# Fitting a minibinder to a bacterial mRNA interferase

The site on this bacterial mRNA interferase posed a mixed chemical problem: a short helical patch of leucines and isoleucines lay beside charged and polar side chains. An 82-residue minibinder had to cover the greasy surface while accommodating neighbors that are costly to pull out of water.

Target sequence: MRIKKFHVYAADLNPRYGTEPGKVRPVIVIQTDILNLIHPSTIVCPISTNVHPESDLLRVHLRKGEAGLTKASDILIDQVRAIDNRRFIKELGVISDKNKLKLLDNLQLLILE

Starting binder: SGKFAEGFNQIKDNFKAAMPGMTAREAVDSFDGQGDKIYELIQRYPDEFTPEMIQAQYQWVAEFAVDLRKLRERDREAAANQ

A model of the two together, with the target as the first chain:
Amino acid sequence: MRIKKFHVYAADLNPRYGTEPGKVRPVIVIQTDILNLIHPSTIVCPISTNVHPESDLLRVHLRKGEAGLTKASDILIDQVRAIDNRRFIKELGVISDKNKLKLLDNLQLLILE
Amino acid sequence: SGKFAEGFNQIKDNFKAAMPGMTAREAVDSFDGQGDKIYELIQRYPDEFTPEMIQAQYQWVAEFAVDLRKLRERDREAAANQ
């Protein structure tokens, strides 16, 4: 399976600790593709169907059907983490160009500024 | 001395030549796009994708980070001189 930036995958995040999302769920890759070819871990954000439309900084909102998702979902930017590549199960799709830009902008504001 | 190493160095040299003409944002997007070219090299020359070549890719990421910081500073200075 090729791991690519801005692509969404099903991943096994078990076991759950505290407020961290667990279980098998979608994740989006935010790591550079040059590292994705060689690095044994990948930086991702989890995706949740527990949507909060009012939360625009900590979340990026995805419509039903985007990136192969069967329900409206939120990218959880405040839950960014590295995961071992063995946690990846299968590719679901890729987010829109508009949402790539929104994701990068929110990462910039929350983490990088 | 190998075809993978030759192709990798060509990808890196072409990117380095193009980078001064980009904004910092464009440079990040273009750097991420080099992954497709490197993937093609891995598929073509799988026996030449050695630990040495993996280390060369890590080194390029580090060099890119230095070059990107310089490009961001240039962009910031250009905006301040408007």

All structures and binding effects described here were computed, not measured.

In the starting model, binder helix 2 laid F31, I38, Y39 and I42 across target I34 and L37, while its D32 and D36 paired with the target's basic N-terminus. Binder F49, in a loop, joined I54, Q57 and Y58 of helix 3 around target I38, and binder W60 and V61 met target I34. Both chains had an isoleucine numbered 38. Every swap was made in the binder, starting from the best design so far.

## 1. Y58→D

With Y58→D, predicted binding suffered. The tyrosine had rested against target L35 and I38 and hydrogen-bonded to target H39, whereas the variant could not be placed reliably. Aspartate probably offered too little reach and too much charge for that nonpolar surface.

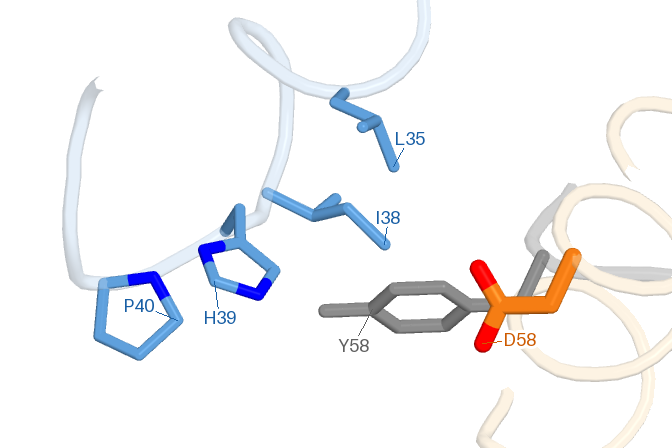
Binder Y58→D beside target L35, I38, H39 and P40, with the old side chain gray, the new one orange and target residues blue. The close-ups each come from a single predicted structure, whose polar contacts are dashed; the text follows the consensus of the predictions, so the two can differ.

## 2. I38→P

Against the target, the I38→P variant was predicted to perform far worse than the starting design. Binder I38 had contacted target I34 and L37, and no dependable complex emerged after the swap. Proline lacks the amide hydrogen that a helix needs, so it may have distorted helix 2 as well as removing packing.

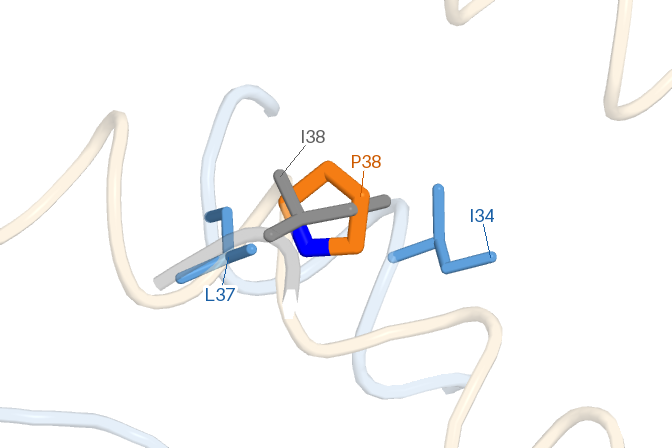
Binder I38→P near target I34 and L37, with the variant overlaid on the earlier pose.

## 3. I54→F

The I54→F variant showed poorer predicted binding. Binder I54 had sat against target I38, but the phenylalanine's position was uncertain. Both side chains are hydrophobic, which suggested a problem of shape or bulk.

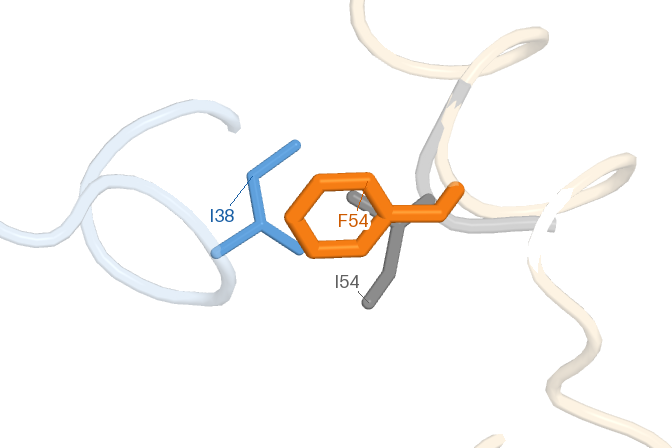
Binder I54→F beside target I38.

## 4. R25→F + D32→K + I38→V

With R25→F + D32→K + I38→V, computed binding suffered badly. Binder D32 had made a salt bridge to target K5 and a hydrogen bond to target T32, binder I38 had covered target I34 and L37, and binder R25 had only grazed target L101. No convincing arrangement remained. Setting lysine against lysine was a plausible cause, though the swaps could not be separated.

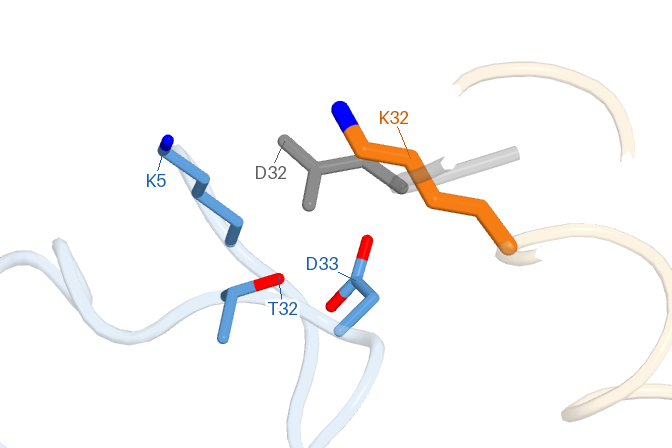
Binder D32→K with target K5, T32 and D33.

## 5. D32→H + F49→N + Y58→D

The D32→H + F49→N + Y58→D variant performed far worse than the starting design in the predictions, and its placement was unresolved. It gave up the acid facing target K5 and the aromatic rings around target I38. Y58→D had already been unfavorable alone, and the other swaps probably added to the damage.

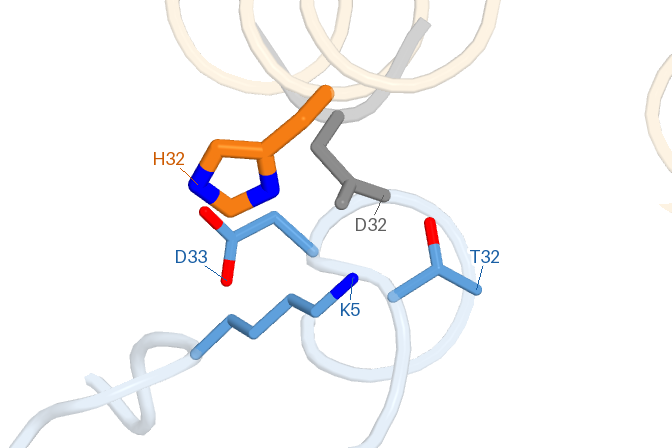
Binder D32→H near target K5, T32 and D33, superimposed on the earlier pose.

## 6. Y39→R + F49→Y + R72→W

The Y39→R + F49→Y + R72→W variant showed much poorer modelled binding. Binder Y39 had lain against target R2 and L37, and binder F49 against target I38, while binder R72 had no consistent partner. An arginine facing target R2 could have been repelled, but with simultaneous swaps and no trustworthy geometry, that remained a guess.

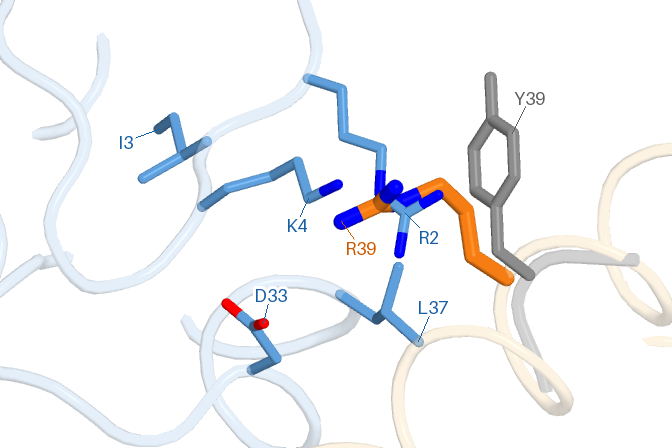
Binder Y39→R overlaid on the earlier pose, with target R2, I3, K4, D33 and L37.

## 7. Y39→P

For Y39→P, predicted binding declined. The ring that had spanned target R2 and L37 was gone, and the binder found no well-defined position. Lost packing and proline strain within helix 2 were both reasonable explanations.

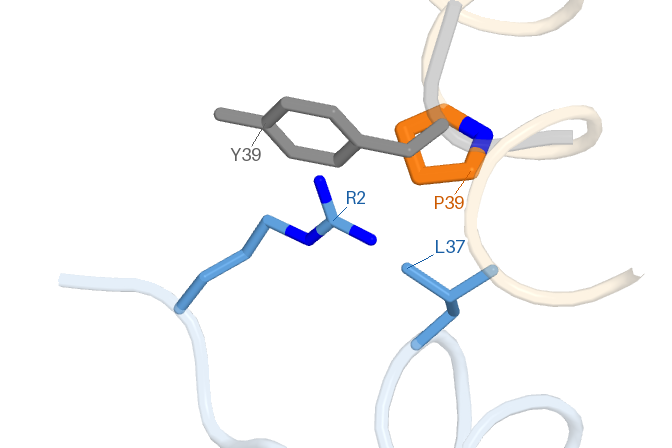
Binder Y39→P beside target R2 and L37.

## 8. D36→E + I54→R + Y58→L

Against the target, D36→E + I54→R + Y58→L was predicted to do worse than the starting design. Binder D36 had paired with target R2 and K4, and binder I54 and Y58 had flanked target I38. The new contacts could not be assigned. Glutamate preserved the charge, so suspicion fell more on arginine entering a greasy cluster, or on leucine's inability to hydrogen-bond to target H39.

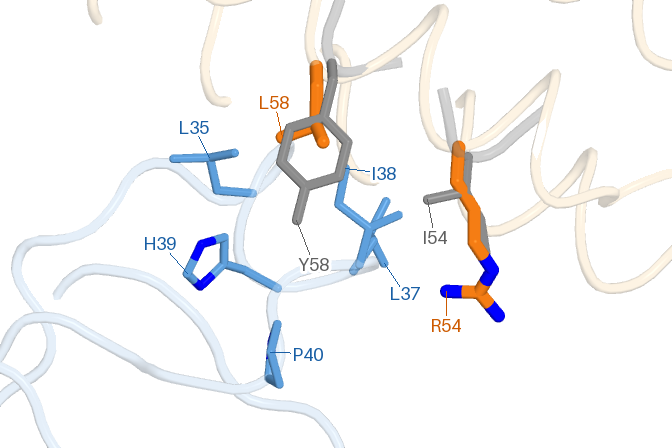
Binder Y58→L + I54→R with target L35, L37, I38, H39 and P40.

## 9. D32→E + I54→L + Y58→A

The D32→E + I54→L + Y58→A variant showed far poorer computed binding, with no reliable bound structure. The first two swaps kept the chemistry but altered the geometry facing target K5 and I38, respectively. Alanine removed the ring that had reached target L35, I38 and H39, the most drastic change chemically, although its share of the loss was unknown.

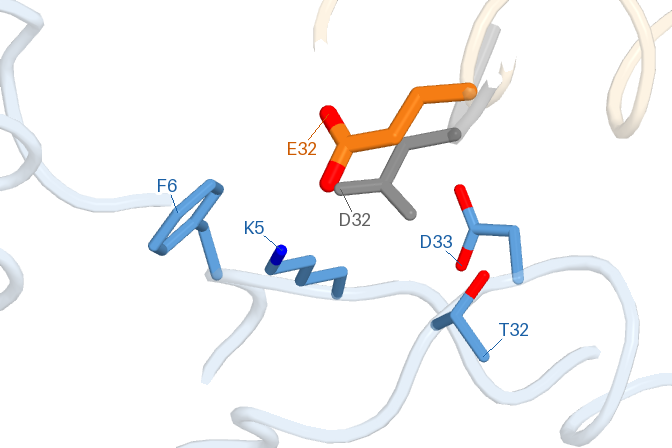
Binder D32→E near target K5, F6, T32 and D33, mapped onto the earlier pose.

## 10. D32→E + Y39→K + Y58→D

With D32→E + Y39→K + Y58→D, predicted binding fell sharply, and the starting design remained the best so far. The binder tyrosines that had covered target L35, L37 and I38 became charged residues, and the acid facing target K5 grew longer. The complex was too uncertain to interpret, but the loss of nonpolar cover probably contributed.

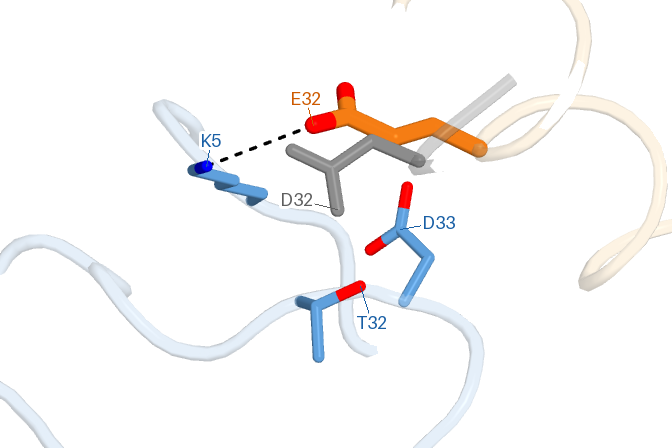
Binder D32→E beside target K5, T32 and D33.

## 11. Q57→I

The Q57→I variant was predicted to perform far better than the starting design and became the best design so far. Both glutamine and isoleucine touched target I38, so the partner was unchanged. The likely gain lay in the quality of that contact: a branched hydrocarbon could bury the target's isoleucine without the cost of desolvating an amide. Binder I57 was carried forward.

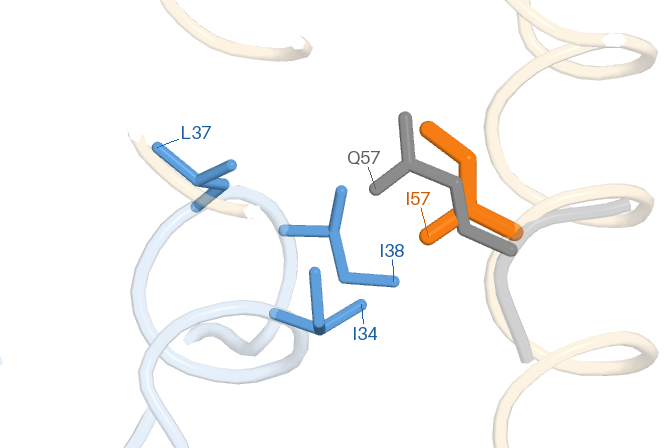
Binder Q57→I with target I34, L37 and I38.

## 12. Y39→E

The Y39→E variant showed poorer predicted binding than the best design so far. Glutamate still contacted target R2 and L37 and added a salt bridge to that arginine. Elsewhere, binder G35 lost its backbone hydrogen bond to target R2, and binder V61 left target I34 as binder I38 and W60 moved onto it. The new ion pair apparently did not repay the loss of the ring and the accompanying rearrangement.

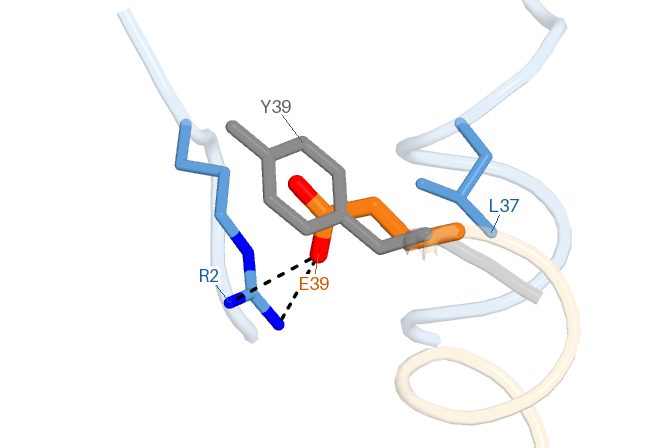
Binder Y39→E beside target R2 and L37.

## 13. F31→I + D32→E + I57→L

With F31→I + D32→E + I57→L, modelled binding suffered. Binder I31 kept the contact with target I34 and added target D33, and binder L57 still met target I38. The longer acid at 32, however, left target K5 and T32 for a salt bridge with target K4, ending up near the like charge of target D33. The backbone hydrogen bond from binder G35 to target R2 also vanished. This disturbed polar network was a plausible cause, though the altered hydrophobic shapes may also have mattered.

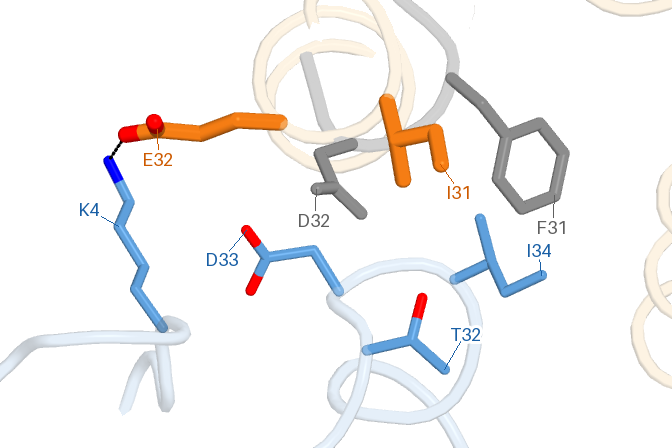
Binder D32→E + F31→I with target K4, T32, D33 and I34, the old binder overlaid on the new pose.

## 14. G35→A + W60→F + V66→P

Against the target, G35→A + W60→F + V66→P was predicted to perform better than the best design so far, and all three swaps were carried forward. Binder G35 had offered a backbone hydrogen bond to target R2, whereas alanine nestled against target D33, I34 and L37. Binder F60 settled onto target I34, which the tryptophan had only brushed, and binder I38 gained contact there too.

Closer packing around target I34 probably explained the gain, but no swap could be credited alone. Binder position 66 had no lasting target contact before or after, so its proline may simply have been tolerated.

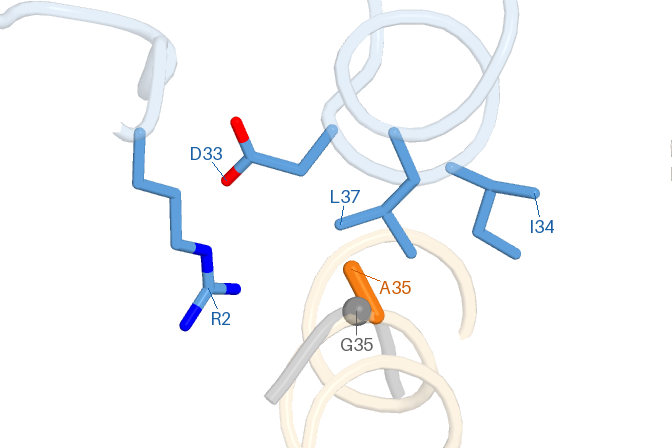
Binder G35→A among target R2, D33, I34 and L37.

## 15. D36→W + I38→E + Y58→E

The D36→W + I38→E + Y58→E variant showed far poorer predicted binding, with no credible placement. It removed the acid paired with target R2 and put carboxylates where binder I38 and Y58 had covered target I34, L35, L37 and I38. Polarity was thus reversed in both regions, which probably suited neither.

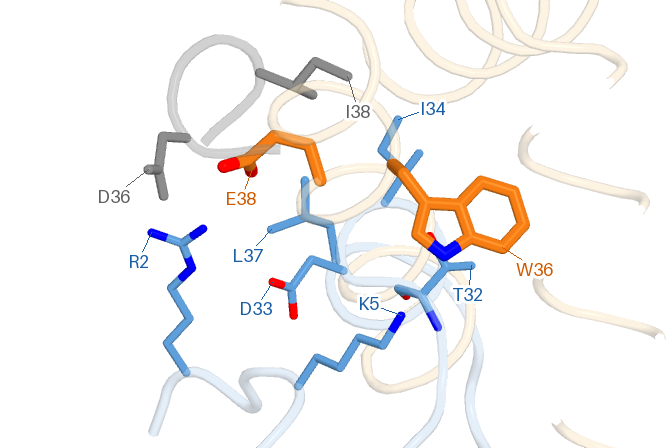
Binder I38→E + D36→W superimposed on the earlier pose, with target R2, K5, T32, D33, I34 and L37.

## 16. A35→H

For A35→H, computed binding weakened. Histidine retained alanine's contacts with target D33, I34 and L37 and added a hydrogen bond to target R2, but binder D32 lost its hydrogen bond to the backbone of target D33. The larger ring may have pushed the chains slightly apart where alanine had allowed a close approach.

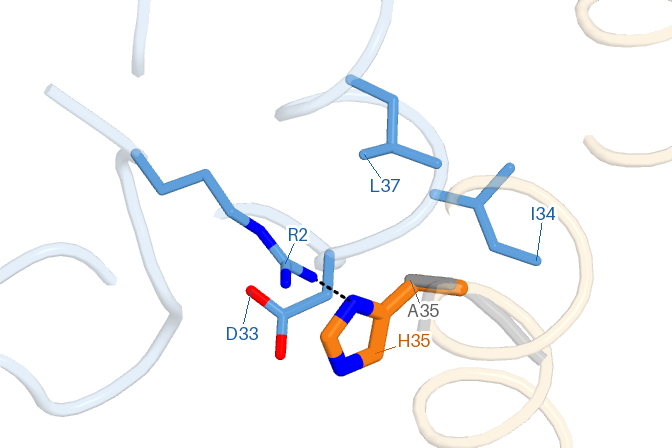
Binder A35→H with target R2, D33, I34 and L37.

## 17. Y58→T

The Y58→T variant was predicted to perform worse than the best design so far. Tyrosine had lain across target L35, I38 and H39 and hydrogen-bonded to the histidine. Threonine scarcely reached target I38, and binder D32 also lost its packing against target T32. A hydroxyl on so short a side chain was apparently no substitute for one at the end of a ring.

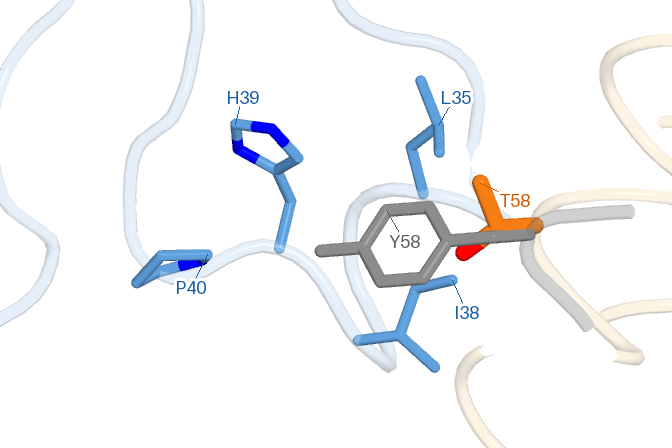
Binder Y58→T near target L35, I38, H39 and P40.

## 18. E40→D

The E40→D variant showed essentially unchanged predicted binding and was not kept. Neither acid held a persistent contact with the target, consistent with a position outside the interface. Binder D32 lost its packing against target T32, seemingly at little cost.

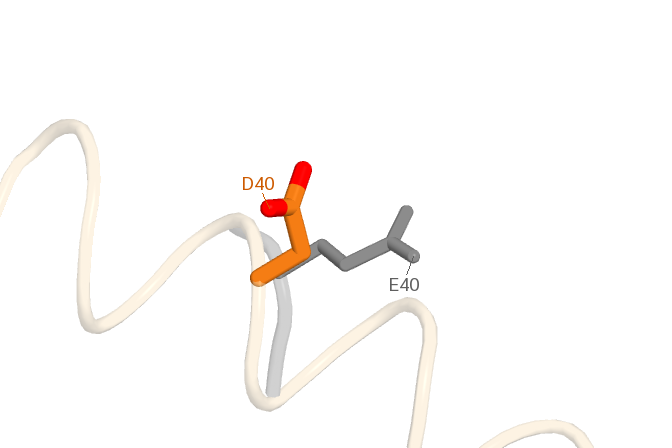
Binder E40→D, with no target residue near enough to be drawn.

## What the target wanted from a binder

The best design overall was variant 14, carrying G35→A + Q57→I + W60→F + V66→P. Its predicted binding was far better than that of the start, and its interface was modelled with confidence.

Final binder: SGKFAEGFNQIKDNFKAAMPGMTAREAVDSFDGQADKIYELIQRYPDEFTPEMIQAIYQFVAEFAPDLRKLRERDREAAANQ

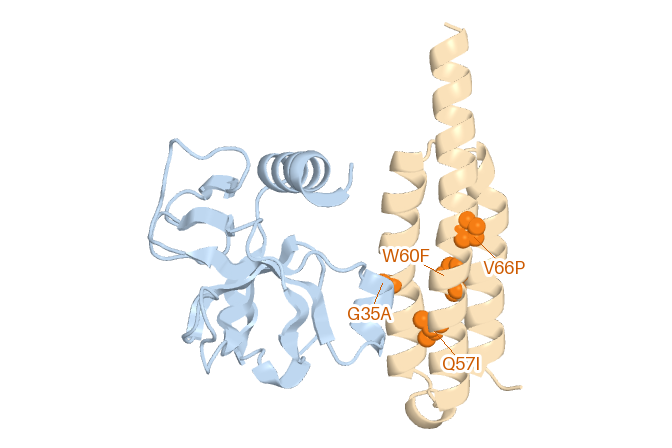
The final complex, with the target pale blue, the binder pale orange and side chains that differ from the start as orange spheres.

The predictions favored close hydrophobic cover of the target's helical patch. Binder F31, A35, I38, F60 and V61 surrounded target I34, while binder F49, I54, I57 and Y58 enclosed target I38. Isoleucine in place of glutamine at 57 gave the clearest single gain. Size appeared to matter too, since alanine outperformed histidine at binder position 35 and isoleucine outperformed phenylalanine at 54.

Where greasy and polar surfaces met, the predictions favored tyrosine: binder Y39 against target R2 and L37, and binder Y58 across target L35, I38 and H39. At the charged edge, the best model kept short acids, with binder D32 engaging target K5, T32 and the D33 backbone, and binder D36 pairing with target R2. Neither aspartate was swapped alone, so that preference was less certain.

The changes to avoid, by these predictions, were charges in the hydrophobic contacts, prolines at the contacting positions of helix 2, shorter replacements for the tyrosines, and new polar bonds bought at the expense of the existing fit.